# A nanobody against an Actinomycetota DNA methyltransferase

The target is a DNA methyltransferase from Actinomycetota.

Target sequence: MRDPSVRDERVLAVVSLVPPGNLVSYGDIAELLGECGFSCTARQVARALSEFGSSVPWWRVVQSGGTLAEQVLARARESLAAEGVVTDGRRVDLKGRRWHPDLDEVRAALAGSGLL

Starting nanobody, numbered sequentially rather than by an antibody scheme: EVQLVESGGGLVQPGGSLRLSCAASGFLFFIYYMSWVRQAPGKGLEWVAVINHDGSSIDYVDSVKGRFTISRDNAKKSLYLQMNSLRAEDTAVYYCARSRMSFRRGLGGFKVRGQGTLVTVSS

Structure prediction before any mutation:
């Protein structure tokens, strides 16, 4: 297994900020990092979570349109239910639960870990 | 910059106890496995213990099992080693090390370490 890059650490740091009961898409995480000045794609977010995401609330990060990936559905559903988030098949209410942080909050979190 | 700073070493009698601390900065501490390694006088490095990101998985070298306890506090970005029932052969410089994300026993993955703290176990 490779070591996390700085980009991987930035992705994980931002995902760790998503509150219980809130949701984001992979693209939302990439956009927040882009707003902080760090180039990042949704695919890179997905890779970071796939490889290193066990320590962060990865179940709060969903596909565009509110869809959960099939291979993680059972585990994600369990964690989401504990936070009061209802799943319907593979879908969750991304629109209703979307996390909208203050960009300064995101920057502060990155700075606190030496990632800014 | 990535920094690891060990403290808590000293002189202690056989059978005594010490608690080592390691303060981490400059990286996302809670995603990494962390390790203690040690180097006895005139000897090579020896891996002592490893702890995963949340403390749910821990392993030790056989010679310290039952006597040493590794722990971490992710909020304080700190790693600890409680050493009980100390023996003369535990005398070493102890290093805090950032491990690889995958679990590996031994010395192969700890390029990032602190300056060390000296533990001397002697009558």
């Amino acid at each position: 297994m490779r070591d996390p890059s700085v980009r991987d650490e930035r992705v994980l740091a931002v995902v760790s900020l998503v509150p219980p009961g809130n949701l984001v898409s992979y693209g939302d995480i990439a956009e927040l990092l882009g707003e902080c000045g760090f180039s990042c794609t949704a695919r890179q977010v997905a890779r970071a979570l796939s490889e290193f995401g066990s320590s962060v609330p990865w179940w709060r990060v969903v596909q565009s349109g509110g869809t959960l990936a099939e291979q993680v559905l059972a585990r994600a559903r369990e964690s989401l239910a504990a936070e009061g988030v209802v799943t319907d098949g593979r879908r969750v209410d991304l629109k209703g639960r979307r996390w909208h942080p203050d960009l300064d909050e995101v920057r502060a979190a990155l700075a606190g870990s030496g990632l800014l | 910059e990535v920094q690891l700073v060990e403290s808590g070493g000293g002189l202690v009698q056989p059978g005594g106890s010490l608690r080592l601390s390691c303060a981490a900065s400059g990286f996302l501490f809670f995603i990494y496995y962390m390790s203690w390694v040690r180097q006895a006088p005139g000897k090579g490095l020896e891996w002592v213990a490893v702890i995963n990101h949340d403390g749910s998985s821990i392993d030790y070298v056989d010679s310290v099992k039952g006597r040493f306890t590794i722990s971490r506090d992710n909020a304080k970005k700190s790693l600890y080693l409680q050493m009980n029932s100390l023996r003369a052969e535990d005398t070493a410089v102890y290093y805090c090390a950032r491990s690889r994300m995958s679990f590996r026993r031994g010395l192969g993955g700890f390029k990032v370490r602190g300056q060390g703290t000296l533990v001397t176990v002697s009558s």

All structures and effects on binding described here are predicted by a model, and none comes from a laboratory measurement.

## CDR3 and the target's N-terminus

The first design makes the swap M101I in the nanobody's CDR3 loop, where methionine rests against the target's M1 and F52. By the score it is level with the baseline, meaning the best design so far, here the starting sequence. Isoleucine keeps no steady contact with the target, which suggests that the methionine's contacts add little to predicted binding. A tie leaves the baseline in place, so M101 stays.

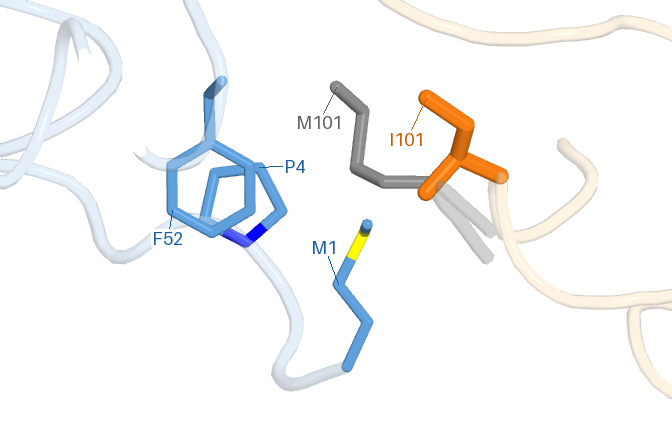
M101I beside the target's M1, P4 and F52, with the old side chain in gray, the new one in orange and target residues in blue. Throughout, dashed lines are the polar contacts of just the one model drawn; the text counts only contacts that most of the models share.

The next design pairs M101Y with I31Q in CDR1. M101 touches the target's M1 and F52, while I31 sits against its P4 and the helix residues E9 and L12. This design is inferior by the score, and the model cannot place it on the target with confidence. A polar glutamine may be a poor partner for proline and leucine, but the bulky tyrosine could also be responsible.

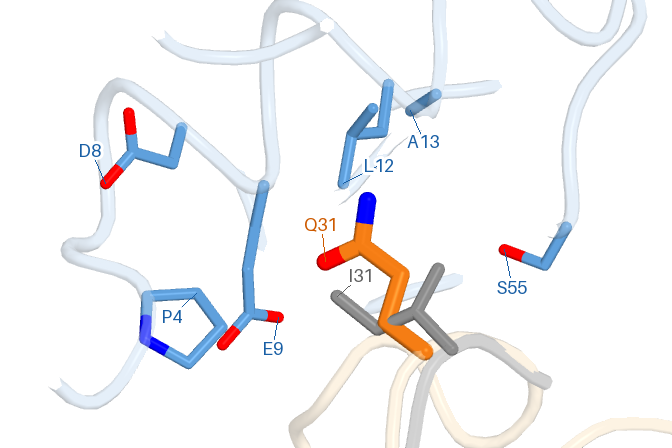
I31Q laid onto the baseline's pose, near the target's P4, E9 and L12.

## The margins of CDR2 and CDR3

I58T in CDR2 comes together with G106D in CDR3. Neither original residue has a steady contact with the target. The result is superior by the score, and both swaps enter the baseline. The threonine and aspartate make no steady contact either. They make the nanobody more polar, but the contacts do not explain the gain or show which swap supplies it.

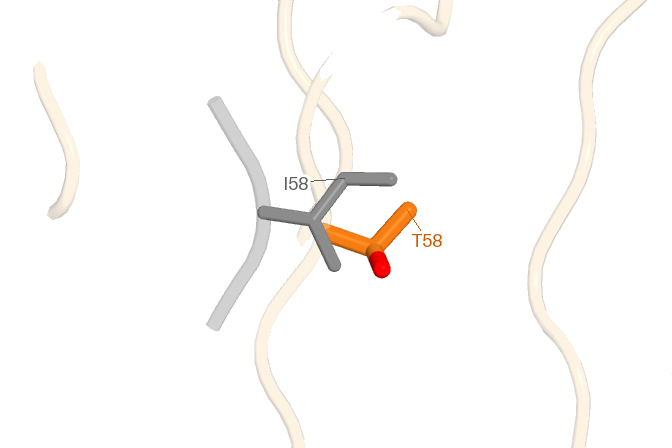
I58T, with no target residue close enough to be drawn.

On this new baseline, S102K replaces a CDR3 serine that has no lasting hold on the target. By the score the design is inferior, and its position on the target becomes uncertain. Lysine's length or positive charge may disturb a loop already rich in arginine, although there is no lost serine contact to explain the result.

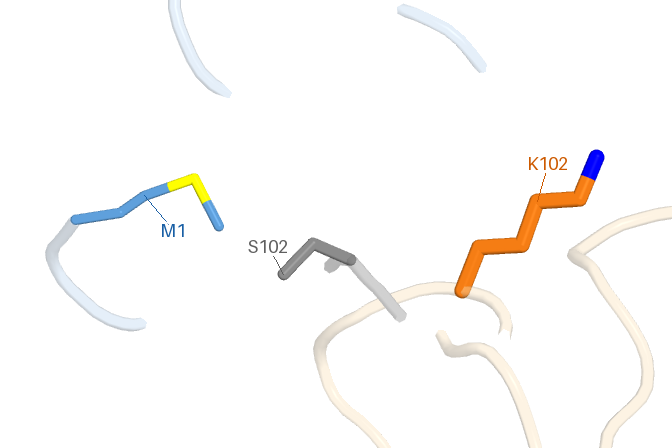
S102K near the target's M1.

## CDR1 and CDR2 at the target's loops

F27H and F30L change two phenylalanines in CDR1. The backbone of F27 hydrogen bonds to the backbone of the target's S113, and F30 lies against the target's S55 and V56. The pair is far inferior by the score, with no reliable arrangement of the complex. Histidine is more polar than phenylalanine, and leucine lacks its broad, flat face, so either could weaken the packing that shapes and seats the loop.

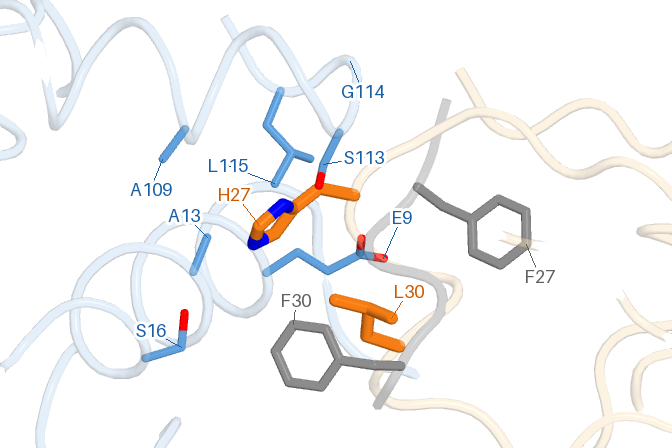
F27H and F30L laid onto the baseline's pose, with target residues including S16, S113 and L115.

In CDR2, H53P replaces a histidine that leans on the target's S55, and S57E replaces a serine with no steady partner on the target. This design is superior by the score and becomes the baseline. P53 only grazes the target's S55, E57 makes no steady contact, and a salt bridge between the nanobody's R100 and the target's D3 disappears. Added contact therefore cannot explain the gain. Proline restricts the backbone and may favor a useful loop shape, but its effect cannot be separated from the glutamate's.

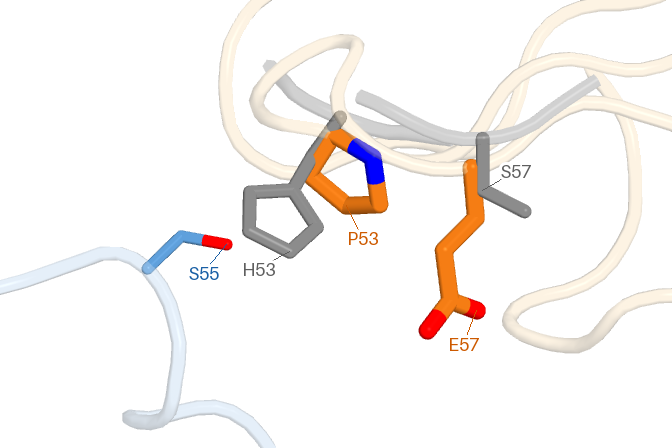
H53P and S57E with the target's S55.

## Along CDR3

M101I is now combined with F103M. In this baseline M101 rests on the target's P4 and F52, and F103 has no consistent contact. The combination is inferior by the score. I101 touches the target's M1 instead, while M103 finds no steady partner. Since M101I alone makes little difference to the starting design, the cost may come from F103M or from the pairing, perhaps through a change in loop shape.

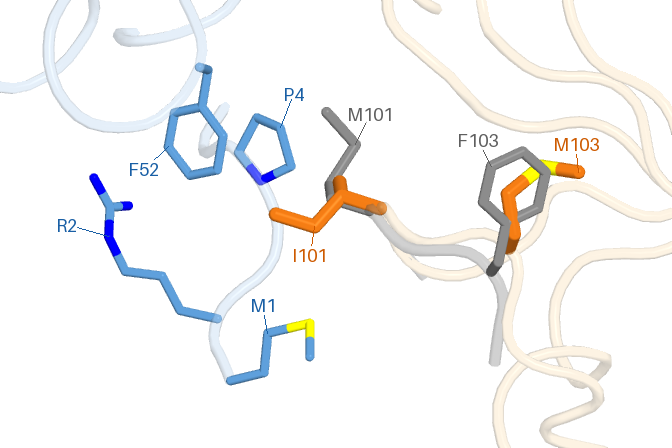
M101I and F103M near the target's M1, R2, P4 and F52.

R100N and M101R together move an arginine one place along CDR3. Beforehand, R100 just brushes the target's D3, and M101 lies on its P4 and F52. By the score, this is inferior to the baseline. N100 gains a hydrogen bond to the target's D3, but R101 only skims the target's M1. A charged side chain probably suits the nonpolar proline and phenylalanine poorly, though neither swap is tested alone. A new hydrogen bond does not guarantee a better design.

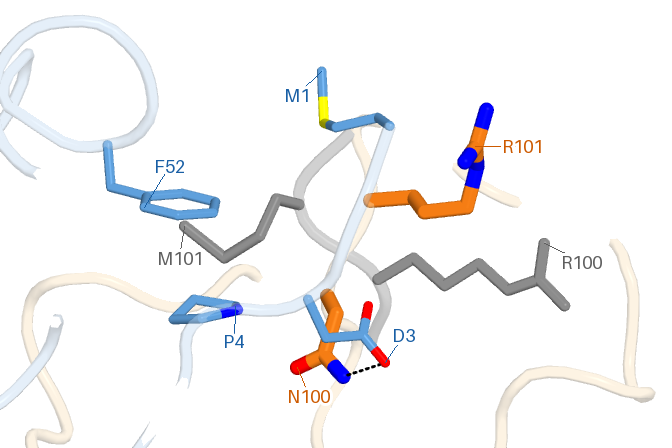
R100N and M101R with the target's M1, D3, P4 and F52.

## Around the target's P4 and E9

I31F and Y32F alter neighbors in CDR1. I31 fits against the target's P4, E9 and L12, while Y32 touches the same P4 and E9 and hydrogen bonds to that glutamate. The design proves far inferior by the score, and the model finds no convincing way to dock it. Phenylalanine at 32 lacks the hydroxyl that can donate a hydrogen bond to a carboxylate, and a ring at 31 may crowd a space that suits isoleucine. Either or both could matter.

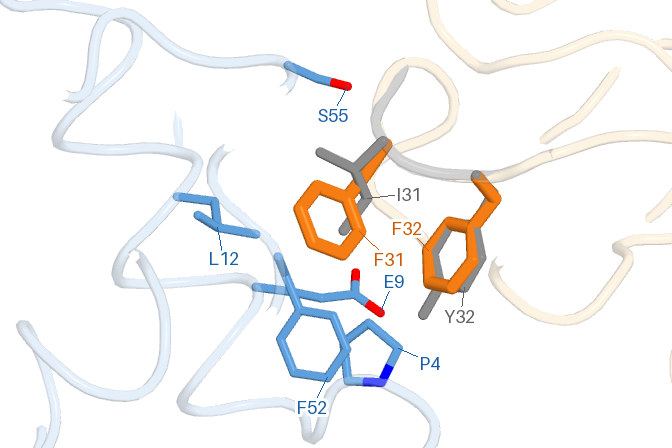
I31F and Y32F laid onto the baseline's pose, near the target's P4, E9 and L12.

Another design joins R98N to M101I. R98, at the base of CDR3, makes only glancing contact with the target's E9, and M101 meets the target's P4 and F52. By the score it is far inferior, and its placement is unreliable. The earlier tolerance of M101I points toward R98N. The arginine may offer a favorable charge near the glutamate or support the nanobody's own loops, roles that need little direct contact.

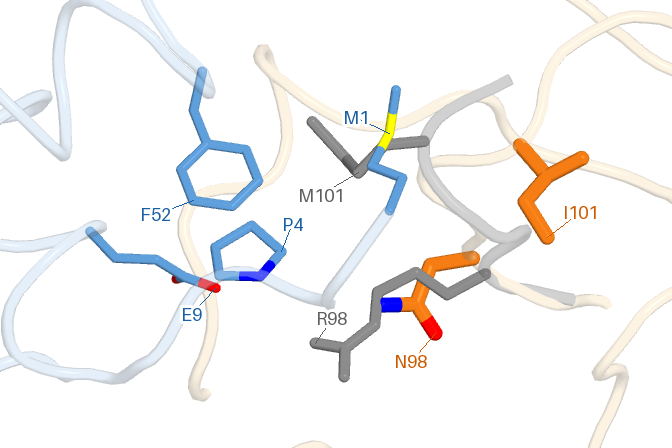
R98N and M101I with the target's M1, P4, E9 and F52.

F30P and Y32T replace two aromatic residues in CDR1. F30 covers the target's S55 and V56, and Y32 provides its packing against the target's P4 and E9 along with the hydrogen bond. The outcome is far inferior by the score, with no dependable model of the complex. Both replacements are much smaller, threonine is probably too short to put its hydroxyl where tyrosine does, and proline may also bend the loop. Their separate costs are unknown.

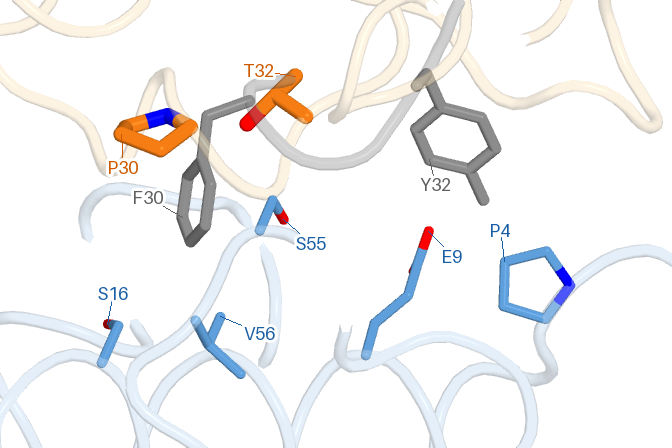
F30P and Y32T near the target's P4, E9, S16, S55 and V56.

M101I returns alone, this time on the current baseline, where the methionine contacts the target's P4 and F52. The score is essentially unchanged, and the baseline keeps M101. Isoleucine again has no steady target contact, so this packing appears dispensable. The result also strengthens the inference that F103M and R98N, alone or in combination with M101I, account for the losses in their designs.

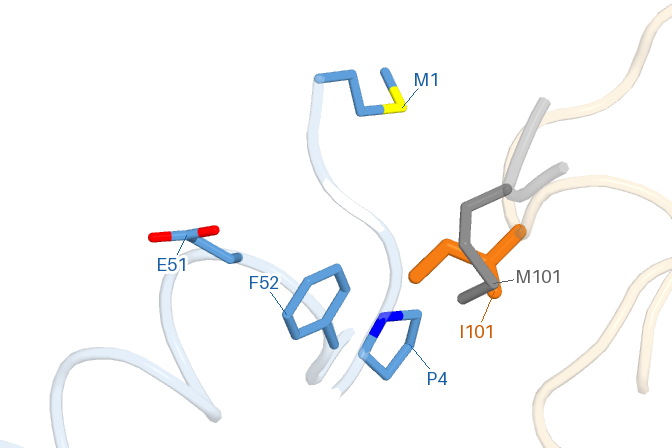
M101I with the target's M1, P4, E51 and F52.

I31H is paired with R98N. I31 nestles against the target's P4, E9 and L12, and R98 lies at the edge of contact with that same E9. This design is far inferior by the score, and the model is unsure where it sits. Histidine brings a polar ring to a largely nonpolar patch, which may be costly. However, both designs containing R98N fall far behind, so I31H cannot be assigned the blame.

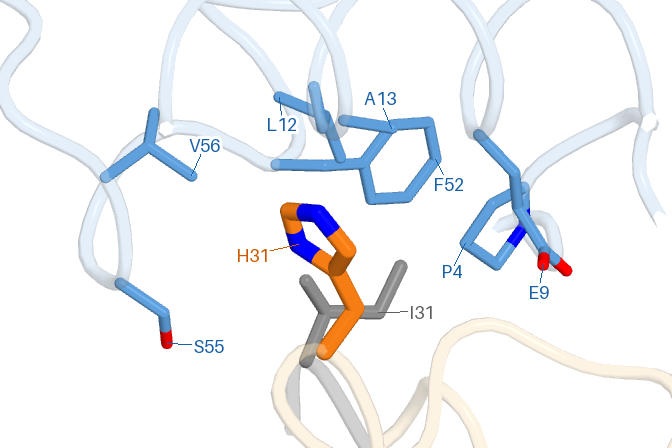
I31H laid onto the baseline's pose, among target residues including P4, E9, L12 and F52.

## CDR1 and the target's C-terminus

F27T alone changes the residue whose backbone hydrogen bonds to the target's S113. By the score the swap is far inferior, leaving no trustworthy placement. Threonine has the same backbone groups, so it could in principle make that bond. The likely inference is that the phenyl ring helps hold CDR1 in a shape that presents its backbone to the target, and that a small, branched side chain cannot do the same.

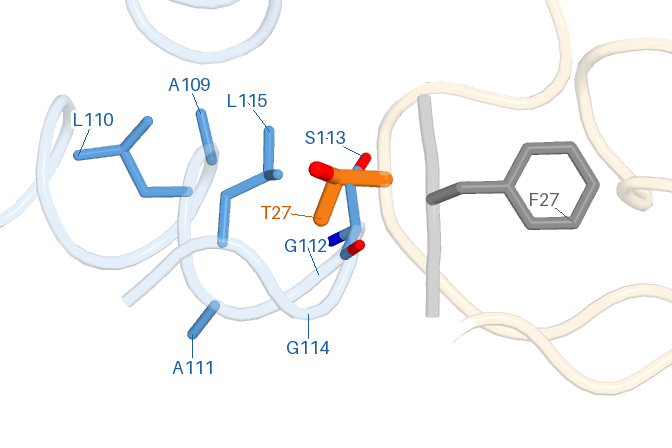
F27T laid onto the baseline's pose, beside the target's stretch from A109 to L115.

F27H and I31W act on two parts of CDR1, the backbone link to the target's S113 and the side chain against its P4, E9 and L12. Together they are far inferior by the score. No confident complex emerges. Tryptophan may be too large for position 31, and histidine may be too polar to replace phenylalanine at 27, but this design cannot distinguish the two.

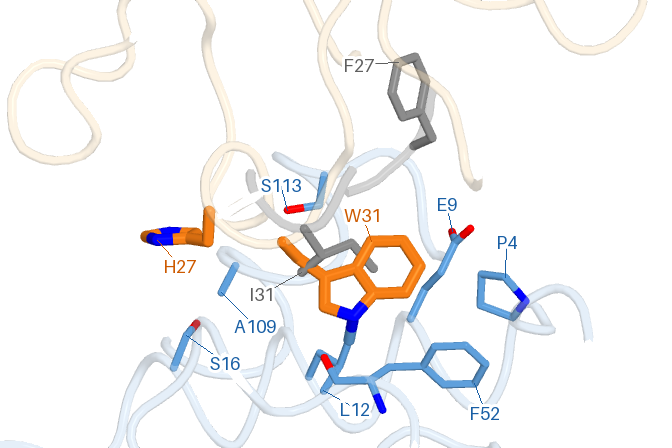
F27H and I31W with target residues including P4, E9, L12 and S113.

G26T adds a side chain at the start of CDR1, where glycine lightly touches the target's S113 and G114. The design is far inferior by the score and cannot be positioned with confidence. Glycine fits tight spaces and adopts backbone angles that threonine resists. The swap may therefore distort the loop or crowd the target just beside the backbone hydrogen bond made by the nanobody's F27.

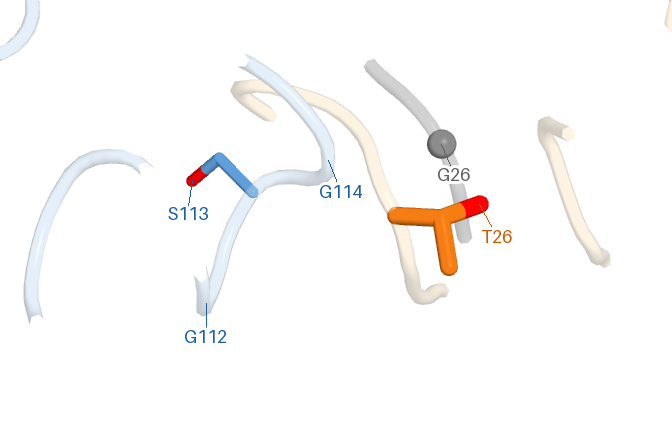
G26T beside the target's G112, S113 and G114.

F27Y adds a hydroxyl to the ring at 27, while P53H restores the original CDR2 histidine. In the baseline, F27 bonds through its backbone to the target's S113, and P53 scarcely reaches the target's S55. By the score this pair is far inferior. Yet Y27 keeps the backbone bond and H53 settles against the target's S55 again, so the contacts do not explain the drop. The hydroxyl may be poorly accommodated, or the loop may miss its proline.

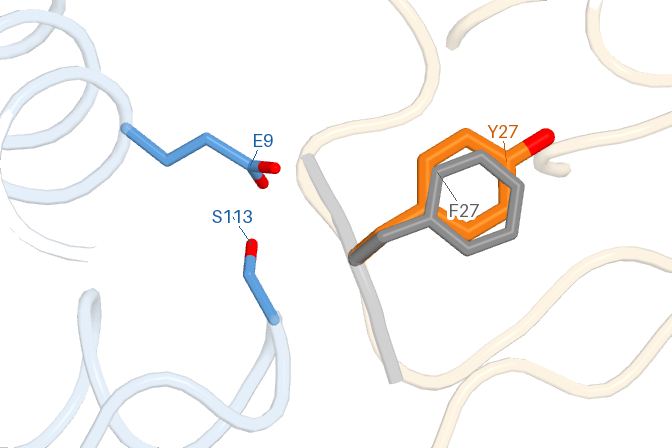
F27Y with the target's E9 and S113.

## CDR3 beside the target's D3

R100G removes the long, charged side chain of a CDR3 residue that makes only marginal contact with the target's D3. The design is far superior by the score and becomes the baseline. G100 likewise just grazes that aspartate, so no new bond at this position explains the gain. Nearby, the nanobody's M101 now touches the target's M1 as well as P4 and F52. Less bulk or greater backbone freedom may let CDR3 settle more comfortably. Asparagine at 100 lacks glycine's freedom, and its result is also entangled with M101R.

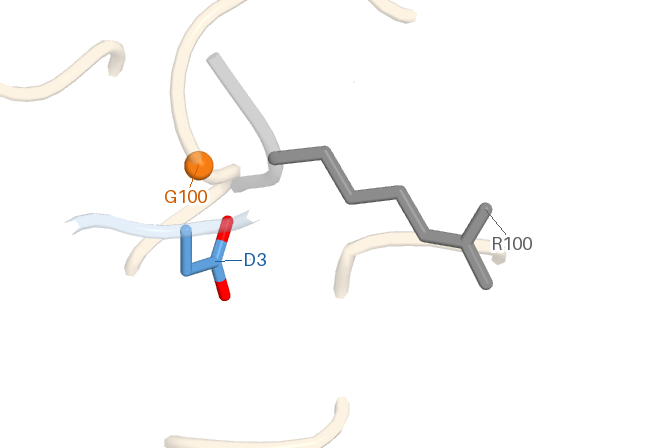
R100G beside the target's D3.

## The interface as a whole

The best design carries H53P, S57E, I58T, R100G and G106D. It is far superior to the start by the score, and its interface is predicted with confidence.

Final sequence: EVQLVESGGGLVQPGGSLRLSCAASGFLFFIYYMSWVRQAPGKGLEWVAVINPDGSETDYVDSVKGRFTISRDNAKKSLYLQMNSLRAEDTAVYYCARSGMSFRRDLGGFKVRGQGTLVTVSS

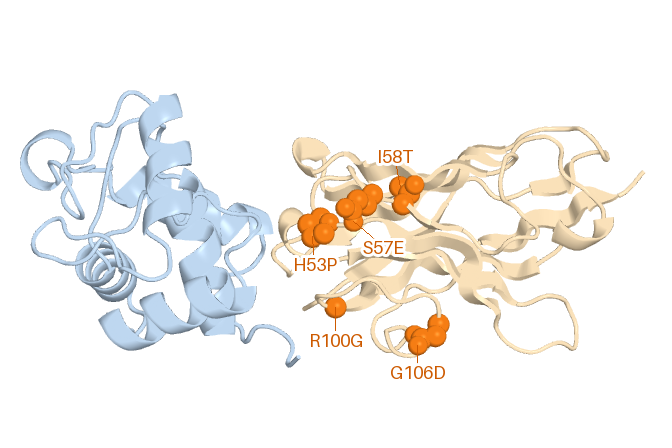
The whole final complex, with the target in pale blue, the nanobody in pale orange and the side chains that differ from the start as orange spheres.

The predictions favor a binder whose CDR1 carries the interface, with glycine at 26 and phenylalanine at 27 presenting a backbone hydrogen bond to the target's S113. L28, never swapped, bonds through its backbone to the target's E9 and lies against the target's E9, L12, A13 and L115. An aromatic F30 covers the target's S16, S55 and V56, a compact, nonpolar I31 meets its P4 and L12, and Y32 contacts its P4 and hydrogen bonds to its E9. Every design that alters CDR1 is inferior, although the preferences at 30, 31 and 32 rest on paired swaps.

Outside CDR1, the predictions most clearly favor glycine at 100. They also support keeping R98, S102 and F103, and accept either methionine or isoleucine at 101. P53 with E57, and T58 with D106, are favored as pairs. The changes to avoid, by these predictions, are threonine at 26 or 27, loss of the CDR1 rings or the Y32 hydroxyl, bulky or polar residues at 31, and probably added positive charge at 101 or 102.